A tryptophan on one of the helices of YolD-like protein is the most distinctive residue at the site we will look at, where it has glutamates, aliphatic side chains and a lysine for company. The binder was a nanobody, altered round by round, each time starting from the best design so far, the parent. Every structure and outcome here comes from a structural model, so treat them as plausible predictions that no experiment has checked.

Here is the target: MENQSWGTPKIEGRGMVKWQPFASLPEQFIGISEMINDLNKVPKPIVSEDMWEQIERGLIHSMQTHEEILISYYRDGLIHDMYINVQHIEPMLKTIYCTDAFGLNTEFKFDELINMY

And here is the starting nanobody: EVQLVESGGGLVQAGGSLRLSCAASGSIGILNVMGWYRQAPGKQRVVVASITGGGSTNYSNSVKGRFTISRDNAKNTVYLQMNSLKPEDTAVYYCWLGRPSPTDYWGQGTQVTVSS

Here is the predicted structure of the unmutated complex.
Amino acid sequence: MENQSWGTPKIEGRGMVKWQPFASLPEQFIGISEMINDLNKVPKPIVSEDMWEQIERGLIHSMQTHEEILISYYRDGLIHDMYINVQHIEPMLKTIYCTDAFGLNTEFKFDELINMY
Amino acid sequence: EVQLVESGGGLVQAGGSLRLSCAASGSIGILNVMGWYRQAPGKQRVVVASITGGGSTNYSNSVKGRFTISRDNAKNTVYLQMNSLKPEDTAVYYCWLGRPSPTDYWGQGTQVTVSS
Repeated sequence: MENQSWGTPKIEGRGMVKWQPFASLPEQFIGISEMINDLNKVPKPIVSEDMWEQIERGLIHSMQTHEEILISYYRDGLIHDMYINVQHIEPMLKTIYCTDAFGLNTEFKFDELINMY
Repeated sequence: EVQLVESGGGLVQAGGSLRLSCAASGSIGILNVMGWYRQAPGKQRVVVASITGGGSTNYSNSVKGRFTISRDNAKNTVYLQMNSLKPEDTAVYYCWLGRPSPTDYWGQGTQVTVSS
């Protein structure tokens, strides 16, 4: 990292710039990772009424036909894509219950979904 | 847009019966759940009963055996037959429609009052 090269303590009488020591490597690495993650975060996309209808149809289709579908969802400030098979749709809990590509159970709230392909 | 119109509320003595109706207009979607919530004075709105388009029902424990939810899909209408009413059933009853969507649809509420 560039900061390591200039962070050494100031050497007496030489006019060299005193380098600040970095935090311990684990703490420094975590801080940089968090800053990079924050830079990549986006506001939650606005989902049009037409897109909600399209998502609704796709969810129902996957559940009825047992076909895998590709969704985009918003979580923790980031947009993700995932192939899912919809097992059950629960409107009372606003939740879809599905399996991922490995057959493992996962779930999404309706308001996390932003697109479907 | 979806509109839900409730009817059938009123005043009844304990042990009596009422039948609530809720007609849905507009596009309710091919997969939906219709149902009833109630809100007693000073309490949160809680589920009473629900029914799917396929006829699968669910009831809160407080109403099982006394209340029956049913649905006429041709009329997009849900009914709640309330028998053996108790004073603790006193509340505003709200019709509810859920779809695979973040949007919930609510009726205006109908008052049910059960006197001792």

Numbering runs sequentially along each chain, with no antibody scheme. At the start, the nanobody's L31 and V33 in CDR1 lay against the target's P91, and its V33, S50 and W96 met the target's M92. CDR3 reached the tryptophan, W52, and formed salt bridges to the target's E56 and K94.

## Round 1: R99I

We began in CDR3 with R99I, which gave a far poorer predicted binder. The arginine had rested against the target's E56 and formed a salt bridge with it. With isoleucine, the model could not place the nanobody reliably, which suggests that the starting pose relied on that charge pair.

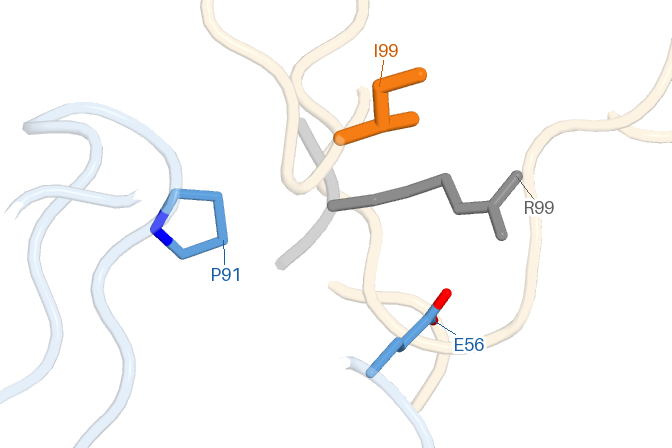
R99I beside the target's E56 and P91, with the old side chain gray, the new one orange and target residues blue. The close-ups each come from a single predicted structure, whose polar contacts are dashed; the discussion ignores those that don't recur across predictions.

## Round 2: D104E

D104E, also in CDR3, was far inferior by the score. The aspartate had paired with the target's K94, and the variant had no trustworthy pose. Glutamate keeps the charge but adds a methylene, so perhaps reach mattered here as well.

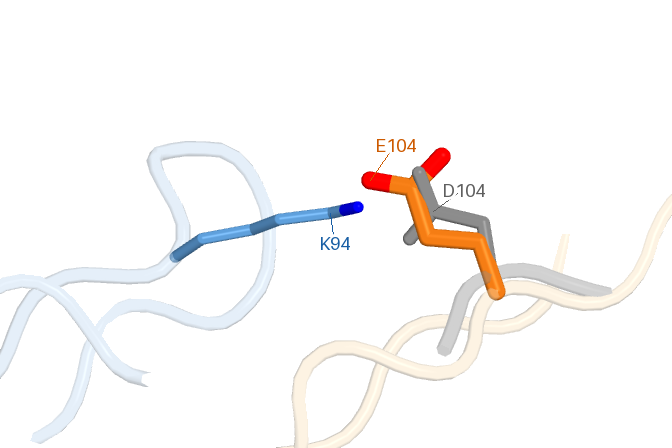
D104E near the target's K94, with the variant laid onto the parent's pose.

## Round 3: P100L

The CDR3 swap P100L made a better predicted binder and became the parent. Proline had touched the target's E56, I60 and I89. The pose now shifted, and leucine settled against W52, I55, E56, L59 and F110, a largely hydrophobic pocket that probably suited its longer, greasy side chain.

The nanobody's I30 and L31 gained backbone hydrogen bonds to the target's E56. In exchange, it gave up the bridge from R99 to E56, the packing of W96 on M92 and a backbone hydrogen bond from P102 to K94.

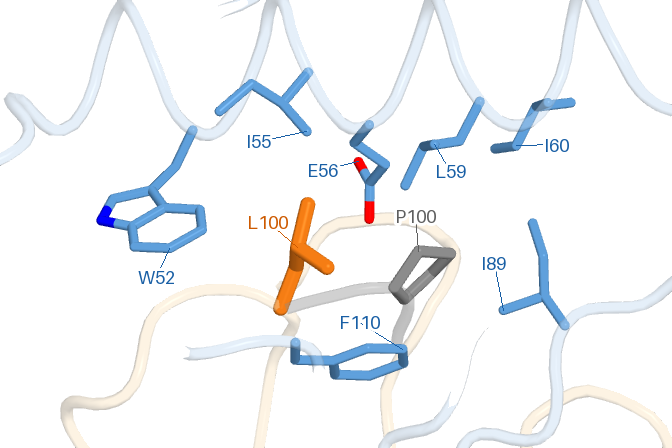
P100L among the target's W52, I55, E56, L59, I60, I89 and F110.

## Round 4: L100D/S101G

With L100D/S101G in CDR3, the design was a much poorer predicted binder. Leucine had occupied the pocket, while serine had hydrogen-bonded to the target's E49 and leaned on W52. No dependable pose remained. A carboxylate among hydrophobic residues and next to E56 is a likely liability, but we cannot separate its effect from the glycine's.

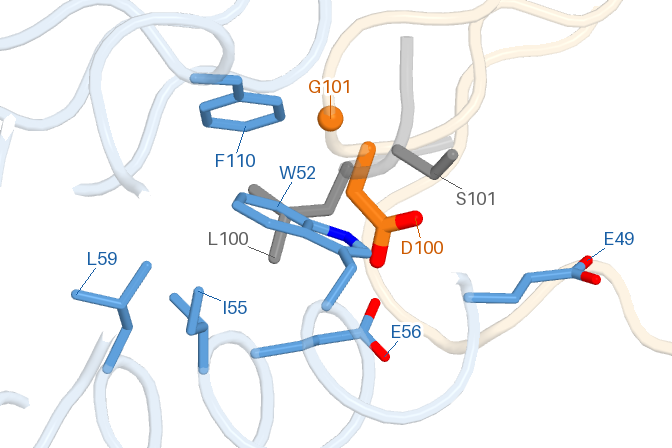
L100D/S101G with the target's E49, W52, I55, E56, L59 and F110.

## Round 5: I30L/S101R

I30L/S101R, spanning CDR1 and CDR3, was about level with the parent by the score, and was not kept. Leucine preserved the backbone bond to the target's E56 and the contact with I60, and added packing on E56. Arginine stayed against W52, replaced serine's hydrogen bond with salt bridges to E49 and E56, and made a backbone bond to K94. Smaller contacts came and went elsewhere, and the new charge pairs brought no net gain.

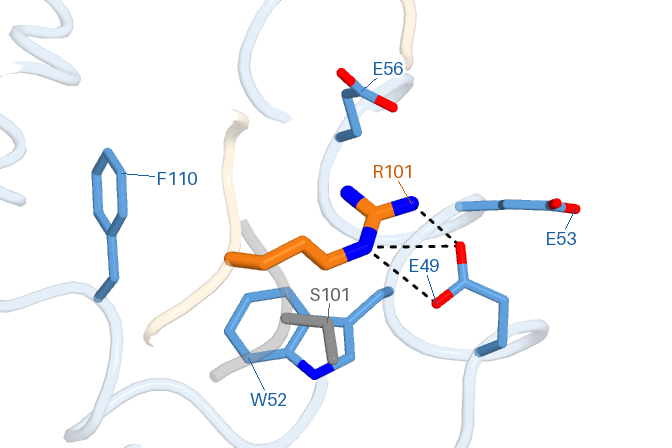
S101R with the target's E49, W52, E53, E56 and F110.

## Round 6: S101Q

S101Q produced a poorer predicted binder. Like serine, glutamine hydrogen-bonded to the target's E49 and touched W52. Elsewhere, the nanobody's W96 replaced its T52 against the target's M92, and P102 regained its backbone bond to K94. None of this clearly accounts for the drop.

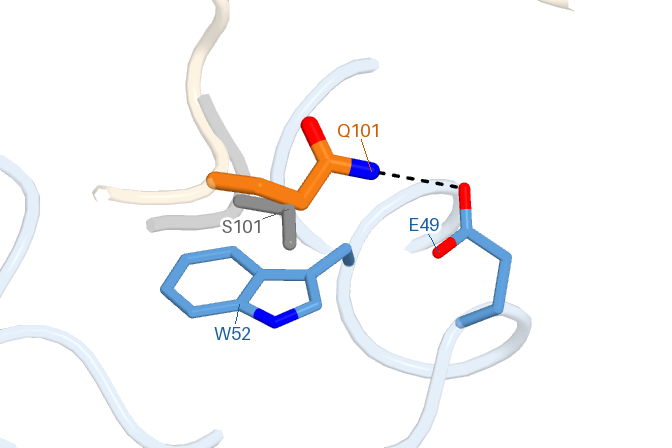
S101Q next to the target's E49 and W52.

## Round 7: I30L

On its own, I30L was inferior to the parent by the score. The backbone bond to the target's E56 and the packing on I60 both survived, with some added contact to E56, so the cause is unclear. Looking back at round 5, the arginine there may have offset a cost from this leucine.

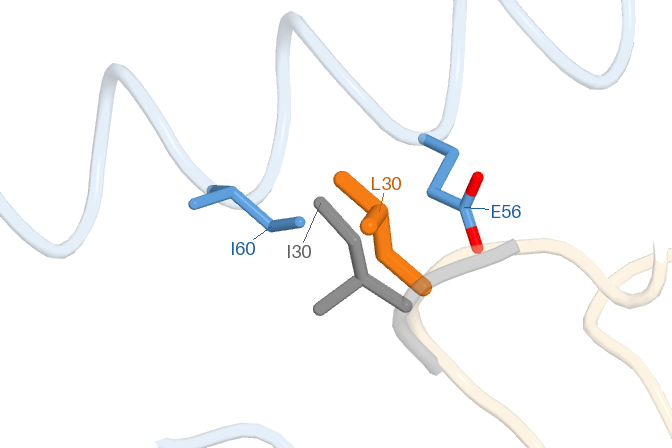
I30L against the target's E56 and I60.

## Round 8: V33I

V33I, in CDR1, left us with a far poorer predicted binder. Both residues sat against the target's P91 and M92. Isoleucine is only one carbon larger, so the fit may already have been snug, although the contacts themselves showed no problem.

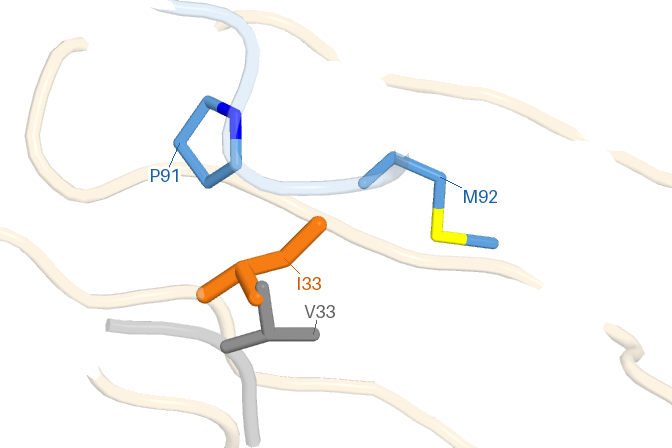
V33I facing the target's P91 and M92.

## Round 9: S101M

By the score, S101M was greatly inferior. Methionine touched the target's E49 and W52 but lacked serine's hydrogen bond to E49. Leaving that carboxylate without its partner plausibly hurt, though glutamine had shown that keeping the bond was not enough.

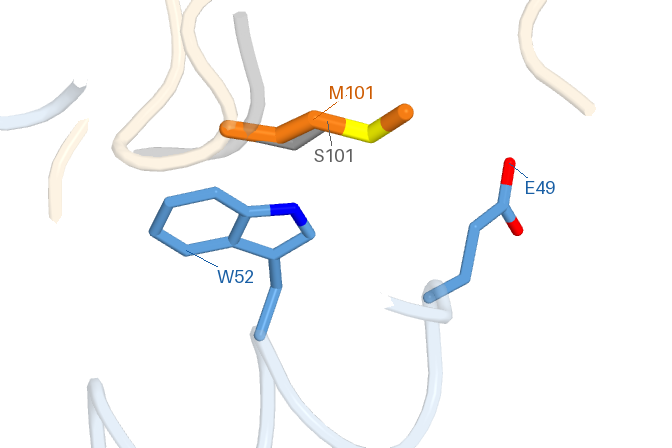
S101M alongside the target's E49 and W52.

## Round 10: V33L

V33L was a poorer predicted binder, though it fell less than V33I had. Leucine, too, kept the contacts with the target's P91 and M92. With both larger residues losing ground, I would infer that this spot had little room beyond a valine.

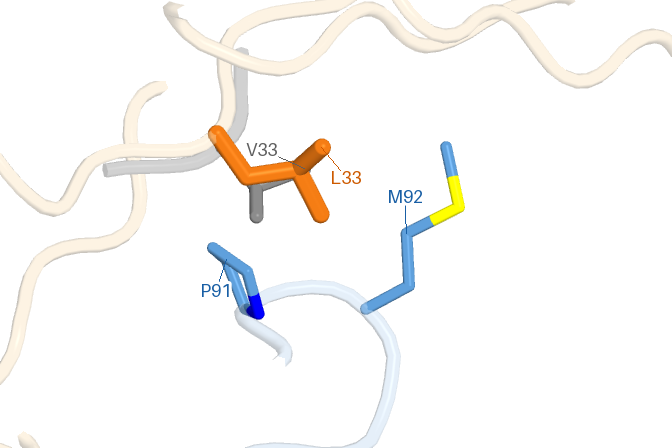
V33L beside the target's P91 and M92.

## Round 11: S50V/L100F

S50V/L100F proved superior by the score, and both swaps were carried forward. In CDR2, valine took over serine's contact with the target's M92, offering methionine a nonpolar neighbor. In CDR3, phenylalanine met the same residues as leucine: the target's W52, I55, E56, L59 and F110. Its ring may have filled the pocket more fully and suited the aromatic walls, but either swap could have supplied the gain.

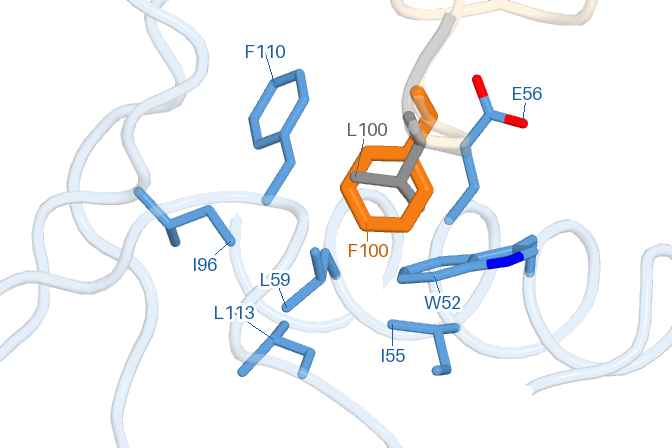
L100F among the target's W52, I55, E56, L59, I96, F110 and L113.

## Round 12: I30V/R99V

Next came I30V/R99V, a poorer predicted binder. Valine at 30 retained the backbone bond to the target's E56 and the contact with I60. The nanobody's R99 had by now formed a salt bridge with the target's E49, whereas valine in its place only grazed K94. The lost bridge is the likelier cause, though the swaps were not tested apart.

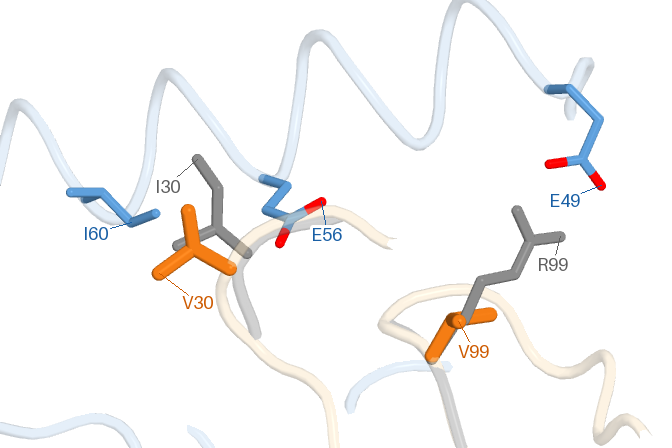
I30V/R99V with the target's E49, E56 and I60.

## Round 13: G98D

G98D, in CDR3, yielded a better predicted binder and took over as the parent. Glycine had made no lasting contact, but aspartate formed a salt bridge with the target's K94, and the neighboring R99 added a backbone hydrogen bond to that lysine. The nanobody's D104 lost its own bridge to K94. The lysine had thus changed partners, and the new arrangement may have held the loop more firmly.

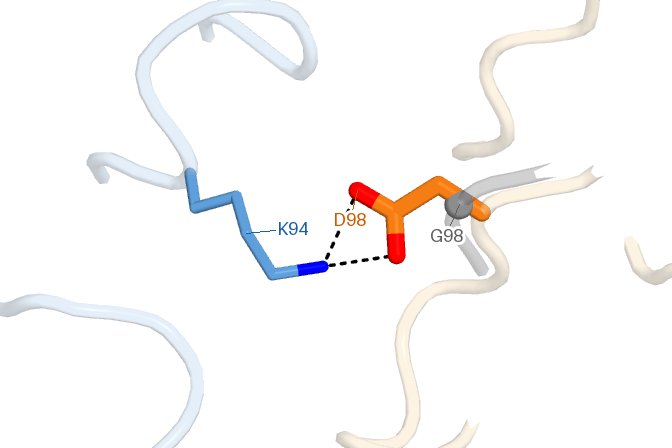
G98D near the target's K94.

## Round 14: F100P/S101R

The pair F100P/S101R was markedly inferior by the score. Proline kept the target's W52 and F110 but lost I55, E56 and L59. Arginine touched W52 without serine's bond to E49 or the salt bridges of round 5. The nanobody's P102 also left W52, while its S27 and L31 picked up the target's E53 and F110, respectively. An underfilled pocket probably contributed, as may the missing hydrogen bond.

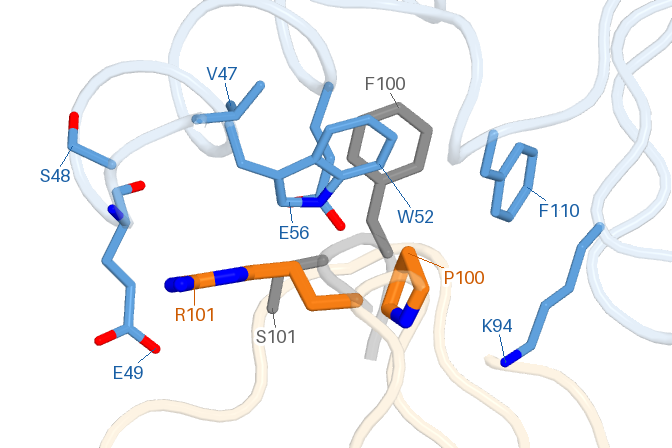
F100P/S101R with the target's V47, S48, E49, W52, E56, K94 and F110.

## Round 15: I30L

Tried on this parent, I30L was neither a better nor a poorer predicted binder to any real degree, so isoleucine stayed. Both residues made the backbone bond to the target's E56 and touched I60. The same swap had cost something in round 7, so its effect seemed to depend on the surrounding design.

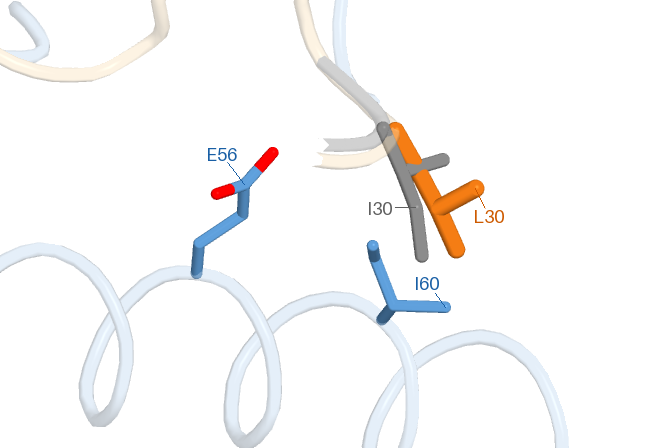
I30L next to the target's E56 and I60.

## Round 16: V50W/F100K

V50W/F100K resulted in a much poorer predicted binder. Tryptophan still touched the target's M92, where the nanobody's W96 also replaced T52. Lysine reached the target's W52 and F110 but not I55, E56 or L59, and the nanobody's S101 lost both E49 and W52. A charge in the hydrophobic pocket, extra bulk beside M92, or both could have been responsible.

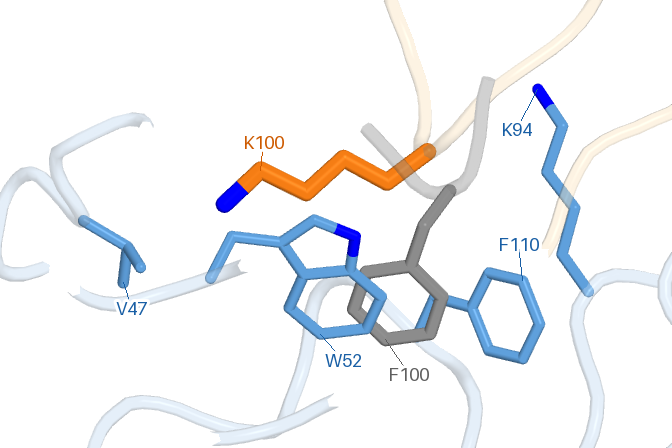
F100K with the target's V47, W52, K94 and F110, the parent laid onto the new pose.

## What the predictions favor

The best design overall came from round 13 and carried S50V/G98D/P100F. It was a far better predicted binder than the starting nanobody, and its interface was modelled with confidence.

Its sequence is: EVQLVESGGGLVQAGGSLRLSCAASGSIGILNVMGWYRQAPGKQRVVVAVITGGGSTNYSNSVKGRFTISRDNAKNTVYLQMNSLKPEDTAVYYCWLDRFSPTDYWGQGTQVTVSS

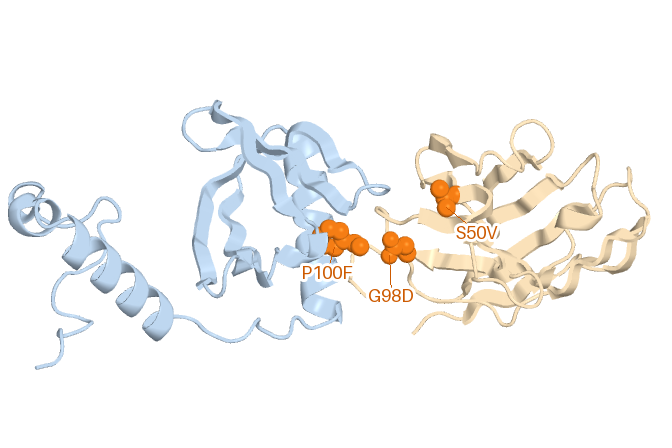
The whole final complex, target pale blue and nanobody pale orange, with side chains that differ from the start as orange spheres.

So what does this target want? The predictions favor a large hydrophobic residue at binder position 100, here phenylalanine, in the pocket formed by the target's W52, I55, E56, L59 and F110. Around it, they favor aspartate at 98 for the target's K94, and arginine at 99 and serine at 101 for its E49, with the binder's P102 resting on W52.

In CDR1, the binder's I30 and L31 offer backbone bonds to the target's E56 and hydrophobic side chains to I60. The target's P91 and M92 appear to prefer compact partners, with valine at binder position 33 against both, and valine at 50 and threonine at 52 against M92.

The predictions argue against enlarging the binder's V33, trading its R99 for an aliphatic residue, or putting glutamine or methionine at 101. They also caution against a charge or a return to proline at 100, and tryptophan at 50, although those were only tried alongside a second swap.